# Design review: a nanobody against a Pedobacter DUF4123 protein

The target is a DUF4123 domain-containing protein from Pedobacter, or possibly one domain of it.

Target sequence: MIELDYFFPTPGGADRVIQLIQFELQEPWRLVEGDKLLGNIAKLRGEWRQVLGESLPAALVSGAGTFIDRQHYHALPAEIMARWPKLIEQVVMRSDSEFMVVCSAQVSFRTFEQIFSKYVVSLLQDEWPVTFRVYNHNFSEDFIFRAKGKKRKDYYGASLRW

Starting nanobody, numbered sequentially rather than by an antibody scheme: QVQLQESGGGLVQAGGSLRLSCAASGSTISDFVMGWYRQAPGKEREFVAAISSDGLTRYADSVKGRFTISRDNAKNTVYLQMNSLKPEDTAVYYCAVRRPGAPSFDYWGQGTQVTVSS

All structures and outcomes here are computed predictions, not measurements, and real binding may differ.

## CDR3 beside target D142

The first mutant is G101->R, at a CDR3 glycine whose backbone hydrogen-bonds to target D142. Put simply, the swap is predicted to make the binder stick less tightly. The arginine finds no lasting partner, the backbone bond disappears, and binder S52 loses contact with target Y135. Arginine probably unsettles the loop, despite the nearby acid. The starting design remains the current lead.

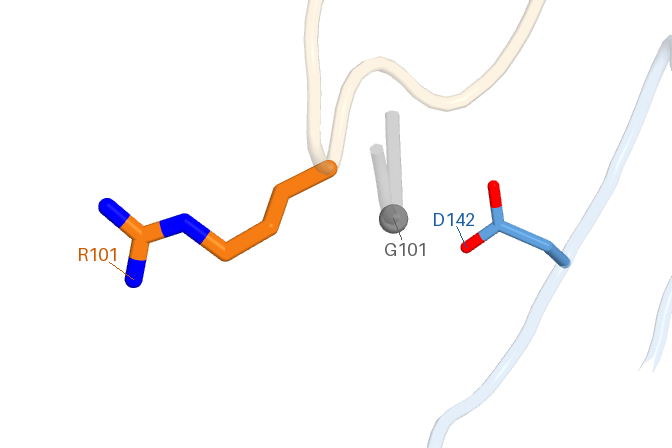
Binder G101->R beside target D142, with the old residue in gray, the new one in orange and the target in blue. Here and below, any dashes link polar atoms that lie close in one sampled model; some don't hold up in repeat predictions, and the text doesn't count them.

## CDR1 and CDR2 around target F139

V33->W replaces a CDR1 valine that rests against target F139. There is reason to expect that it makes binding much weaker. The mutant cannot be placed reliably on the target, so there are no contacts to interpret, though tryptophan may simply be too large here. Valine stays.

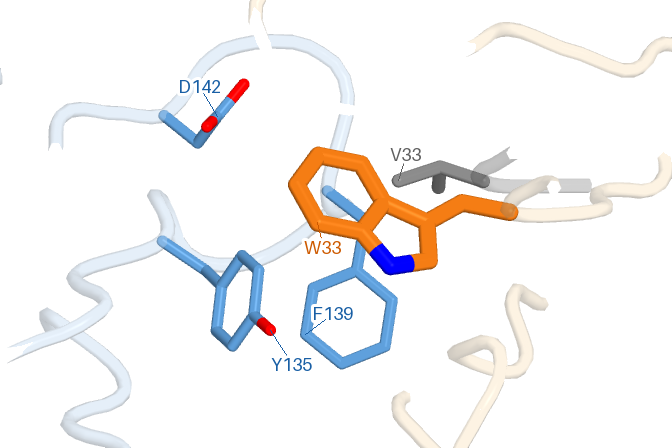
Binder V33->W with target Y135, F139 and D142.

The next mutant pairs V33->I, at the same contact with target F139, with P103->H, at a CDR3 proline that only grazes target S140 and E141. Introduce both and what you get is an improvement in predicted binding. I33 still meets target F139, and H103 hydrogen-bonds to target E141. Binder S104 gains a backbone-to-backbone bond with target S140, and binder F105 reaches target F139. Better seating of CDR3 may explain the gain, but neither swap is tested alone. Both enter the current lead.

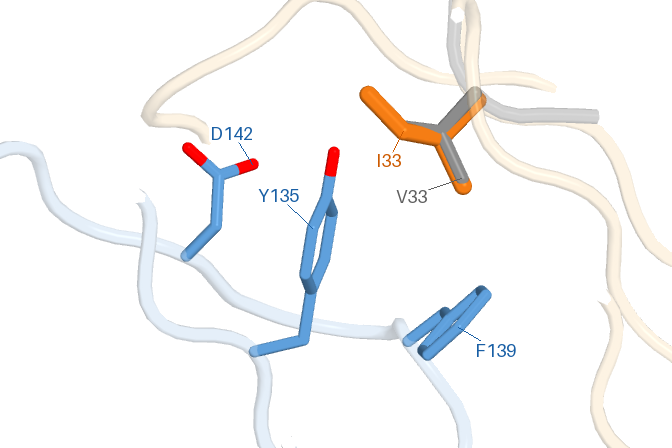
Binder V33->I with target Y135, F139 and D142.

R58->N changes a CDR2 arginine that forms a salt bridge with target E89, lies against V102 and F139, and bonds to the backbone of H137. In this mutant, modelled recognition of the target is better. N58 trades the salt bridge for hydrogen bonds to target E89 and Q90 and keeps the other contacts. Binder L56 now also reaches target V92, V102 and Y135, suggesting that the shorter side chain lets CDR2 settle closer to the strands. The swap is kept.

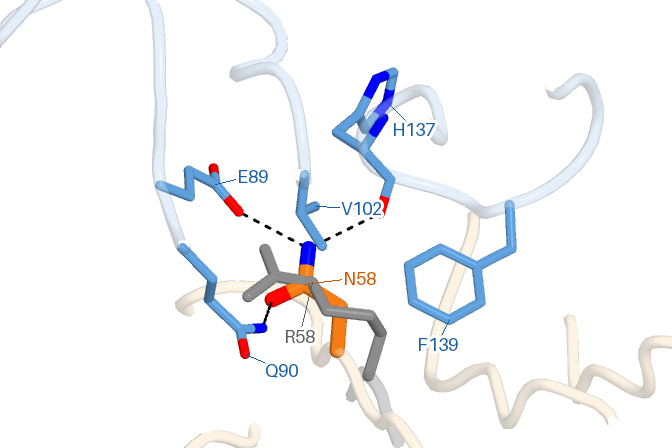
Binder R58->N with target E89, Q90, V102, H137 and F139.

## The CDR2 tip and the CDR3 backbone

S52->N, S53->E, D54->Y and S104->G come together. In the current lead, S52 touches target Y135 and F139, S53 has no regular partner, D54 touches target M100, and S104 shares a backbone bond with target S140. When you put all four into the binder, predicted affinity rises.

N52 and E53 both hydrogen-bond to target Y135. Y54 lies against target R94, M100 and R133 and hydrogen-bonds to the last, while G104 keeps the backbone bond. Binder I33 picks up target Y135, as binder L56 leaves it and V102. Tyrosine plausibly suits this patch because its ring can cover methionine and arginine side chains while it also offers a polar group. The credit belongs to the set, which becomes the current lead.

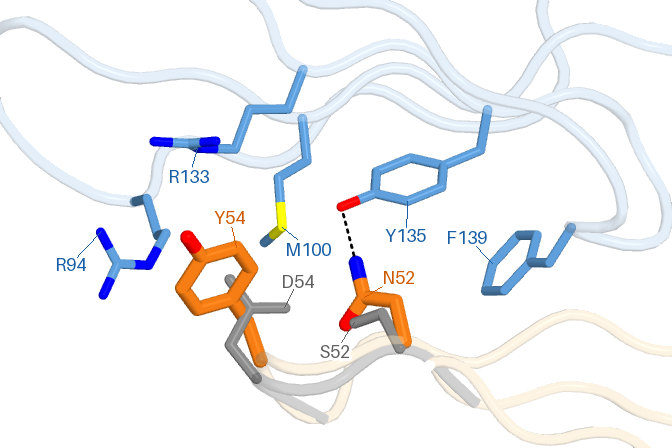
Binder D54->Y and S52->N with target R94, M100, R133, Y135 and F139.

G101->S adds a small side chain to the glycine bonded to target D142. Put simply, the binder is expected to stick about as before. Serine makes the same backbone bond and nothing more, so it appears tolerated but idle. It is not carried forward.

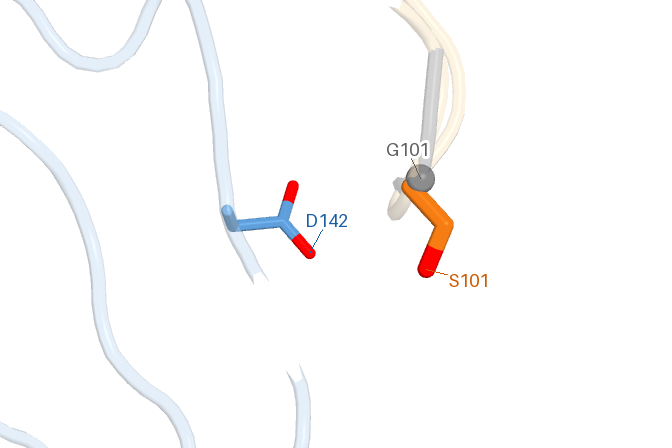
Binder G101->S with target D142.

Another mutant combines Y54->L, L56->E, T57->N and G104->S. Y54 covers target R94, M100 and R133, and L56 touches target M100 and F139. The backbones of T57 and G104 bond to target Q90 and S140, respectively. Introduce these swaps and you get a decline in computed binding.

Both backbone bonds survive, but L54 touches only target R94, and E56 gives up target F139 while forming a salt bridge with R94. Binder E53 turns from target Y135 to R133. The new charge pairs apparently do not repay the lost packing and hydrogen bonds, and the current lead stands.

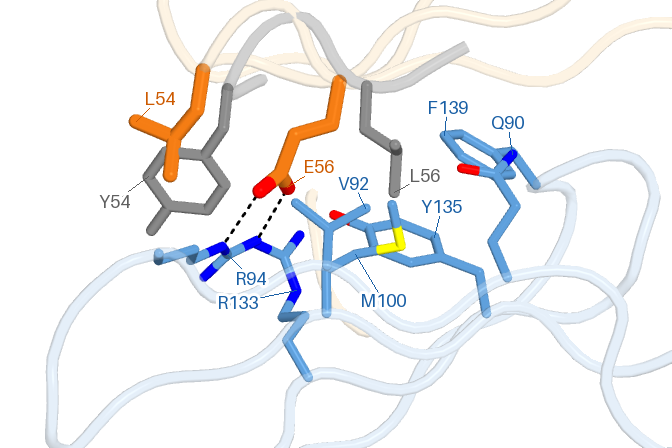
Binder L56->E and Y54->L with target residues including R94, M100, R133 and F139.

I33->M and Y54->I alter the isoleucine against target Y135 and F139 and the tyrosine over target R94, M100 and R133. There is reason to expect weaker binding from this pair. M33 only brushes the target, I54 does not reach target R133, and binder G101 loses its bond to target D142. Binder D61 also comes close to the like-charged target E89. Looser packing at either site could be responsible, and neither swap is kept.

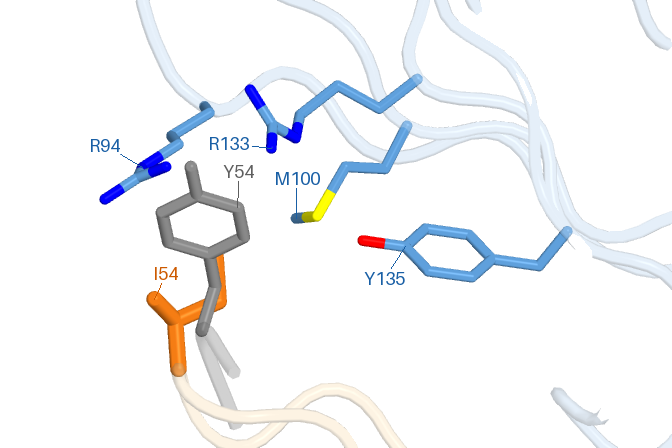
Binder Y54->I with target R94, M100, R133 and Y135.

Next are Y54->R, L56->F, T57->V and G101->I. The first two old residues share target M100, with Y54 also on target R94 and R133 and L56 on target F139. The other two bond through their backbones to target Q90 and D142. In this mutant, predicted recognition is far poorer.

R54 forms a salt bridge with target E98 but puts a positive charge beside target R133. F56 and I101 both spread over more of the target, yet binder I33 and E53 lose target Y135, and binder N52 loses target F139. Repulsion, or crowding by the new ring, may outweigh the added contact. The current lead is unchanged.

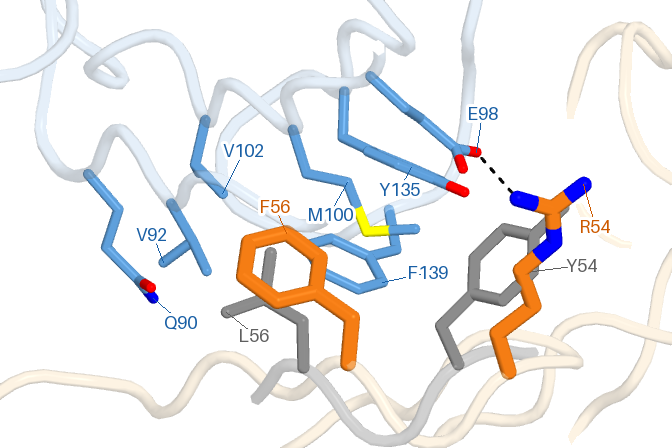
Binder L56->F and Y54->R with target Q90, V92, E98, M100, V102, Y135 and F139.

## CDR3 along target F139 to I144

N52->H changes the asparagine against target Y135 and F139, and comes with R98->Y. Binder R98 hydrogen-bonds to the backbone of target F139, S140 and E141 and forms a salt bridge with D142. When you put both swaps in, modelled affinity falls sharply.

H52 still bonds to target Y135, but Y98 has neither the salt bridge nor the bond to target E141. CDR2 also loses some contact with target E89, R133 and Y135. The missing positive charge is a likely cause, although H52 may contribute. Both swaps are dropped.

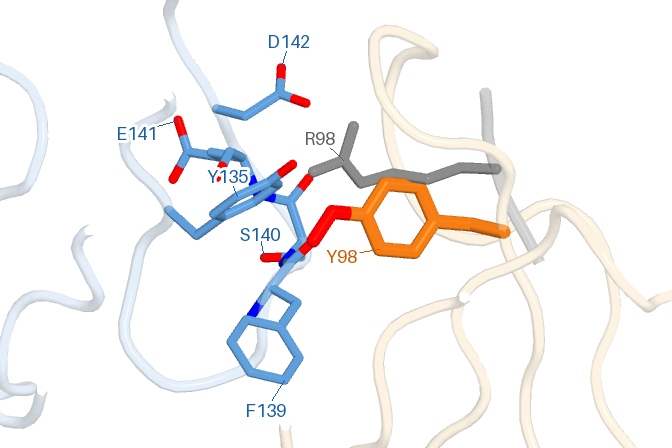
Binder R98->Y with target Y135, F139, S140, E141 and D142.

The following mutant carries Y54->E, R98->K, G101->L and D106->Q. Y54 covers target R94, M100 and R133, binder R98 and G101 both engage target D142, and binder D106 has no consistent contact. Put simply, the binder is predicted to hold on about as tightly as before.

K98 keeps the salt bridge with target D142 and the bond to the S140 backbone. E54 and binder E53 pair with target R94 and R133, respectively, and L101 lies along target D142, F143 and I144. Lysine seems to cover arginine's main role, and the new charge pairs may offset the missing ring. With no clear gain, the current lead stays.

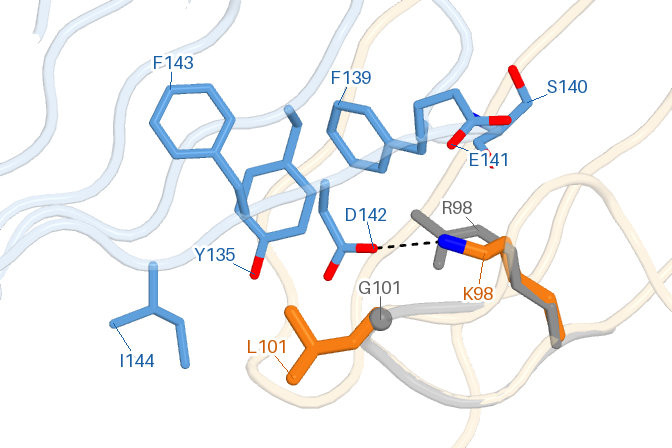
Binder R98->K and G101->L with target Y135 and F139 through I144.

D31->N, at a CDR1 residue with no settled target contact, is paired with G101->L, at the backbone bond to target D142. There is reason to expect binding that is neither stronger nor weaker. N31 remains uninvolved, while L101 keeps the bond and adds contact with target D142, F143 and I144. Binder E53 now sits near the like-charged target D142, which may cancel any benefit. The pair is not adopted.

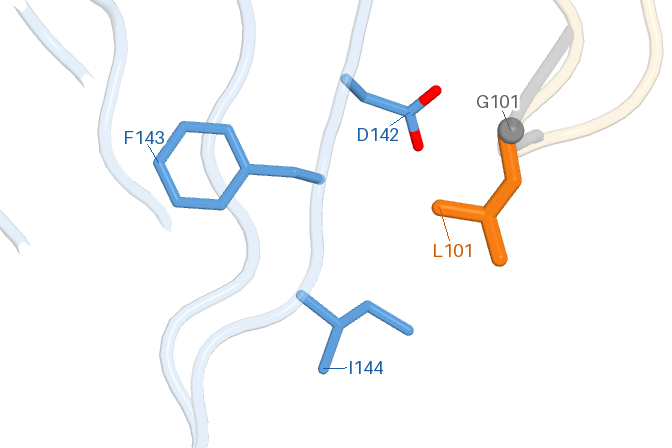
Binder G101->L, in the mutant that also carries D31->N, with target D142, F143 and I144.

N52->Q, T57->M, R98->L and P100->N span two loops. N52 bonds to target Y135, T57 bonds through its backbone to target Q90, R98 grips target F139 through D142, and P100 skims target D142. Introduce the four and the result is a large decline in predicted binding.

L98 touches only target S140, Q52 keeps target F139 but loses Y135, and N100 finds no partner. M57 retains its backbone bond. Leucine cannot replace arginine's polar network, which probably matters, but binder I33 and E53 also let go of target Y135, so the cause may be shared. None is kept.

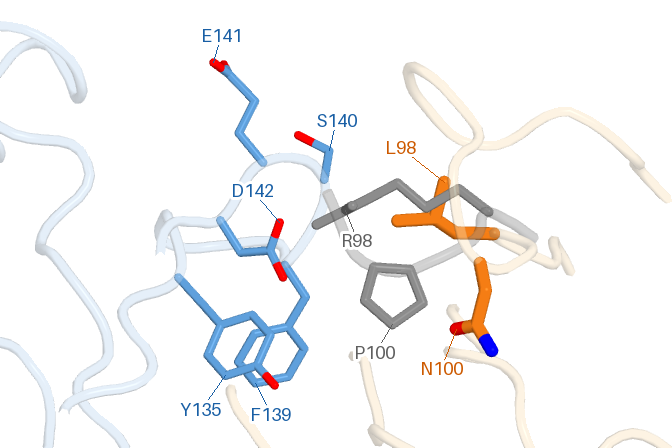
Binder R98->L and P100->N with target Y135 and F139 through D142.

G101->L now appears alone, at the glycine bonded to target D142. In this mutant, computed recognition is essentially unchanged. Leucine again keeps the bond and lies along target D142, F143 and I144, and binder E53 again approaches target D142. The extra packing seems to bring no net benefit, so glycine stays.

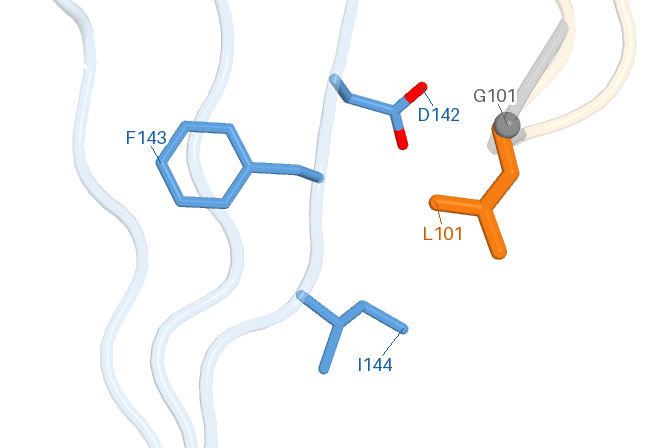
Binder G101->L alone with target D142, F143 and I144.

## CDR1 and CDR2 beside target Y135

I33->A and Y54->Q replace the isoleucine on target Y135 and F139 and the ring over target R94, M100 and R133. With both in the binder, expected affinity falls. A33 hardly reaches target F139, Q54 makes only a hydrogen bond to target R94, and binder G101 loses target D142. New contacts from binder Y37 and A50 to target N138 apparently cannot replace the lost packing. The current lead is retained.

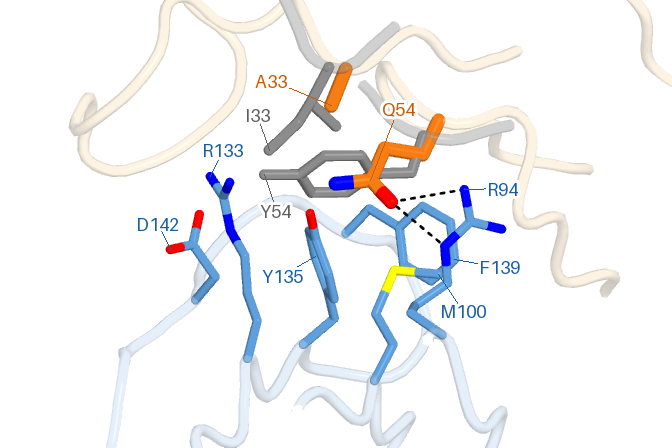
Binder Y54->Q and I33->A with target R94, M100, R133, Y135, F139 and D142.

## The whole interface

The best design carries V33->I, S52->N, S53->E, D54->Y, R58->N, P103->H and S104->G. It is predicted to bind far better than the start, with a confidently modelled interface.

Final sequence: QVQLQESGGGLVQAGGSLRLSCAASGSTISDFIMGWYRQAPGKEREFVAAINEYGLTNYADSVKGRFTISRDNAKNTVYLQMNSLKPEDTAVYYCAVRRPGAHGFDYWGQGTQVTVSS

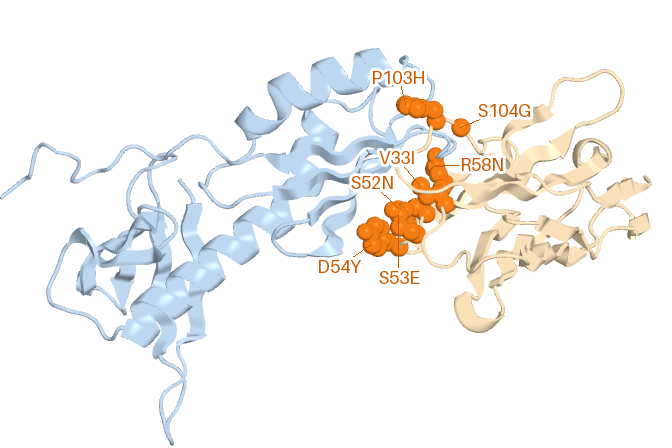
The final complex, with the target in pale blue, the binder in pale orange and side chains that differ from the start as orange spheres.

The predictions favor a binder that surrounds target F139, here with I33, A50, N52, L56, N58 and F105, while holding target Y135 and the stretch from S140 to D142. At binder position 33 they favor a medium, branched hydrophobic side chain. Tryptophan fares badly alone, and methionine and alanine appear only in poorer pairs. At 58, asparagine over arginine is the one gain shown by a single swap.

At the CDR2 tip, the favored set is N52, E53 and Y54, with leucine retained at 56. Glutamate at 54 is tolerated in one combination, whereas leucine, isoleucine, glutamine and arginine there all accompany predicted losses. Binder position 98 appears to want a positive charge facing target D142, although both uncharged replacements come with swaps at 52. Positions 57, 101 and 104 bond through the backbone, and 101 accepts glycine, serine or leucine but disfavors arginine. Overall, the predictions favor preserving the fit around target Y135 and F139 over adding bulk or salt bridges at its expense.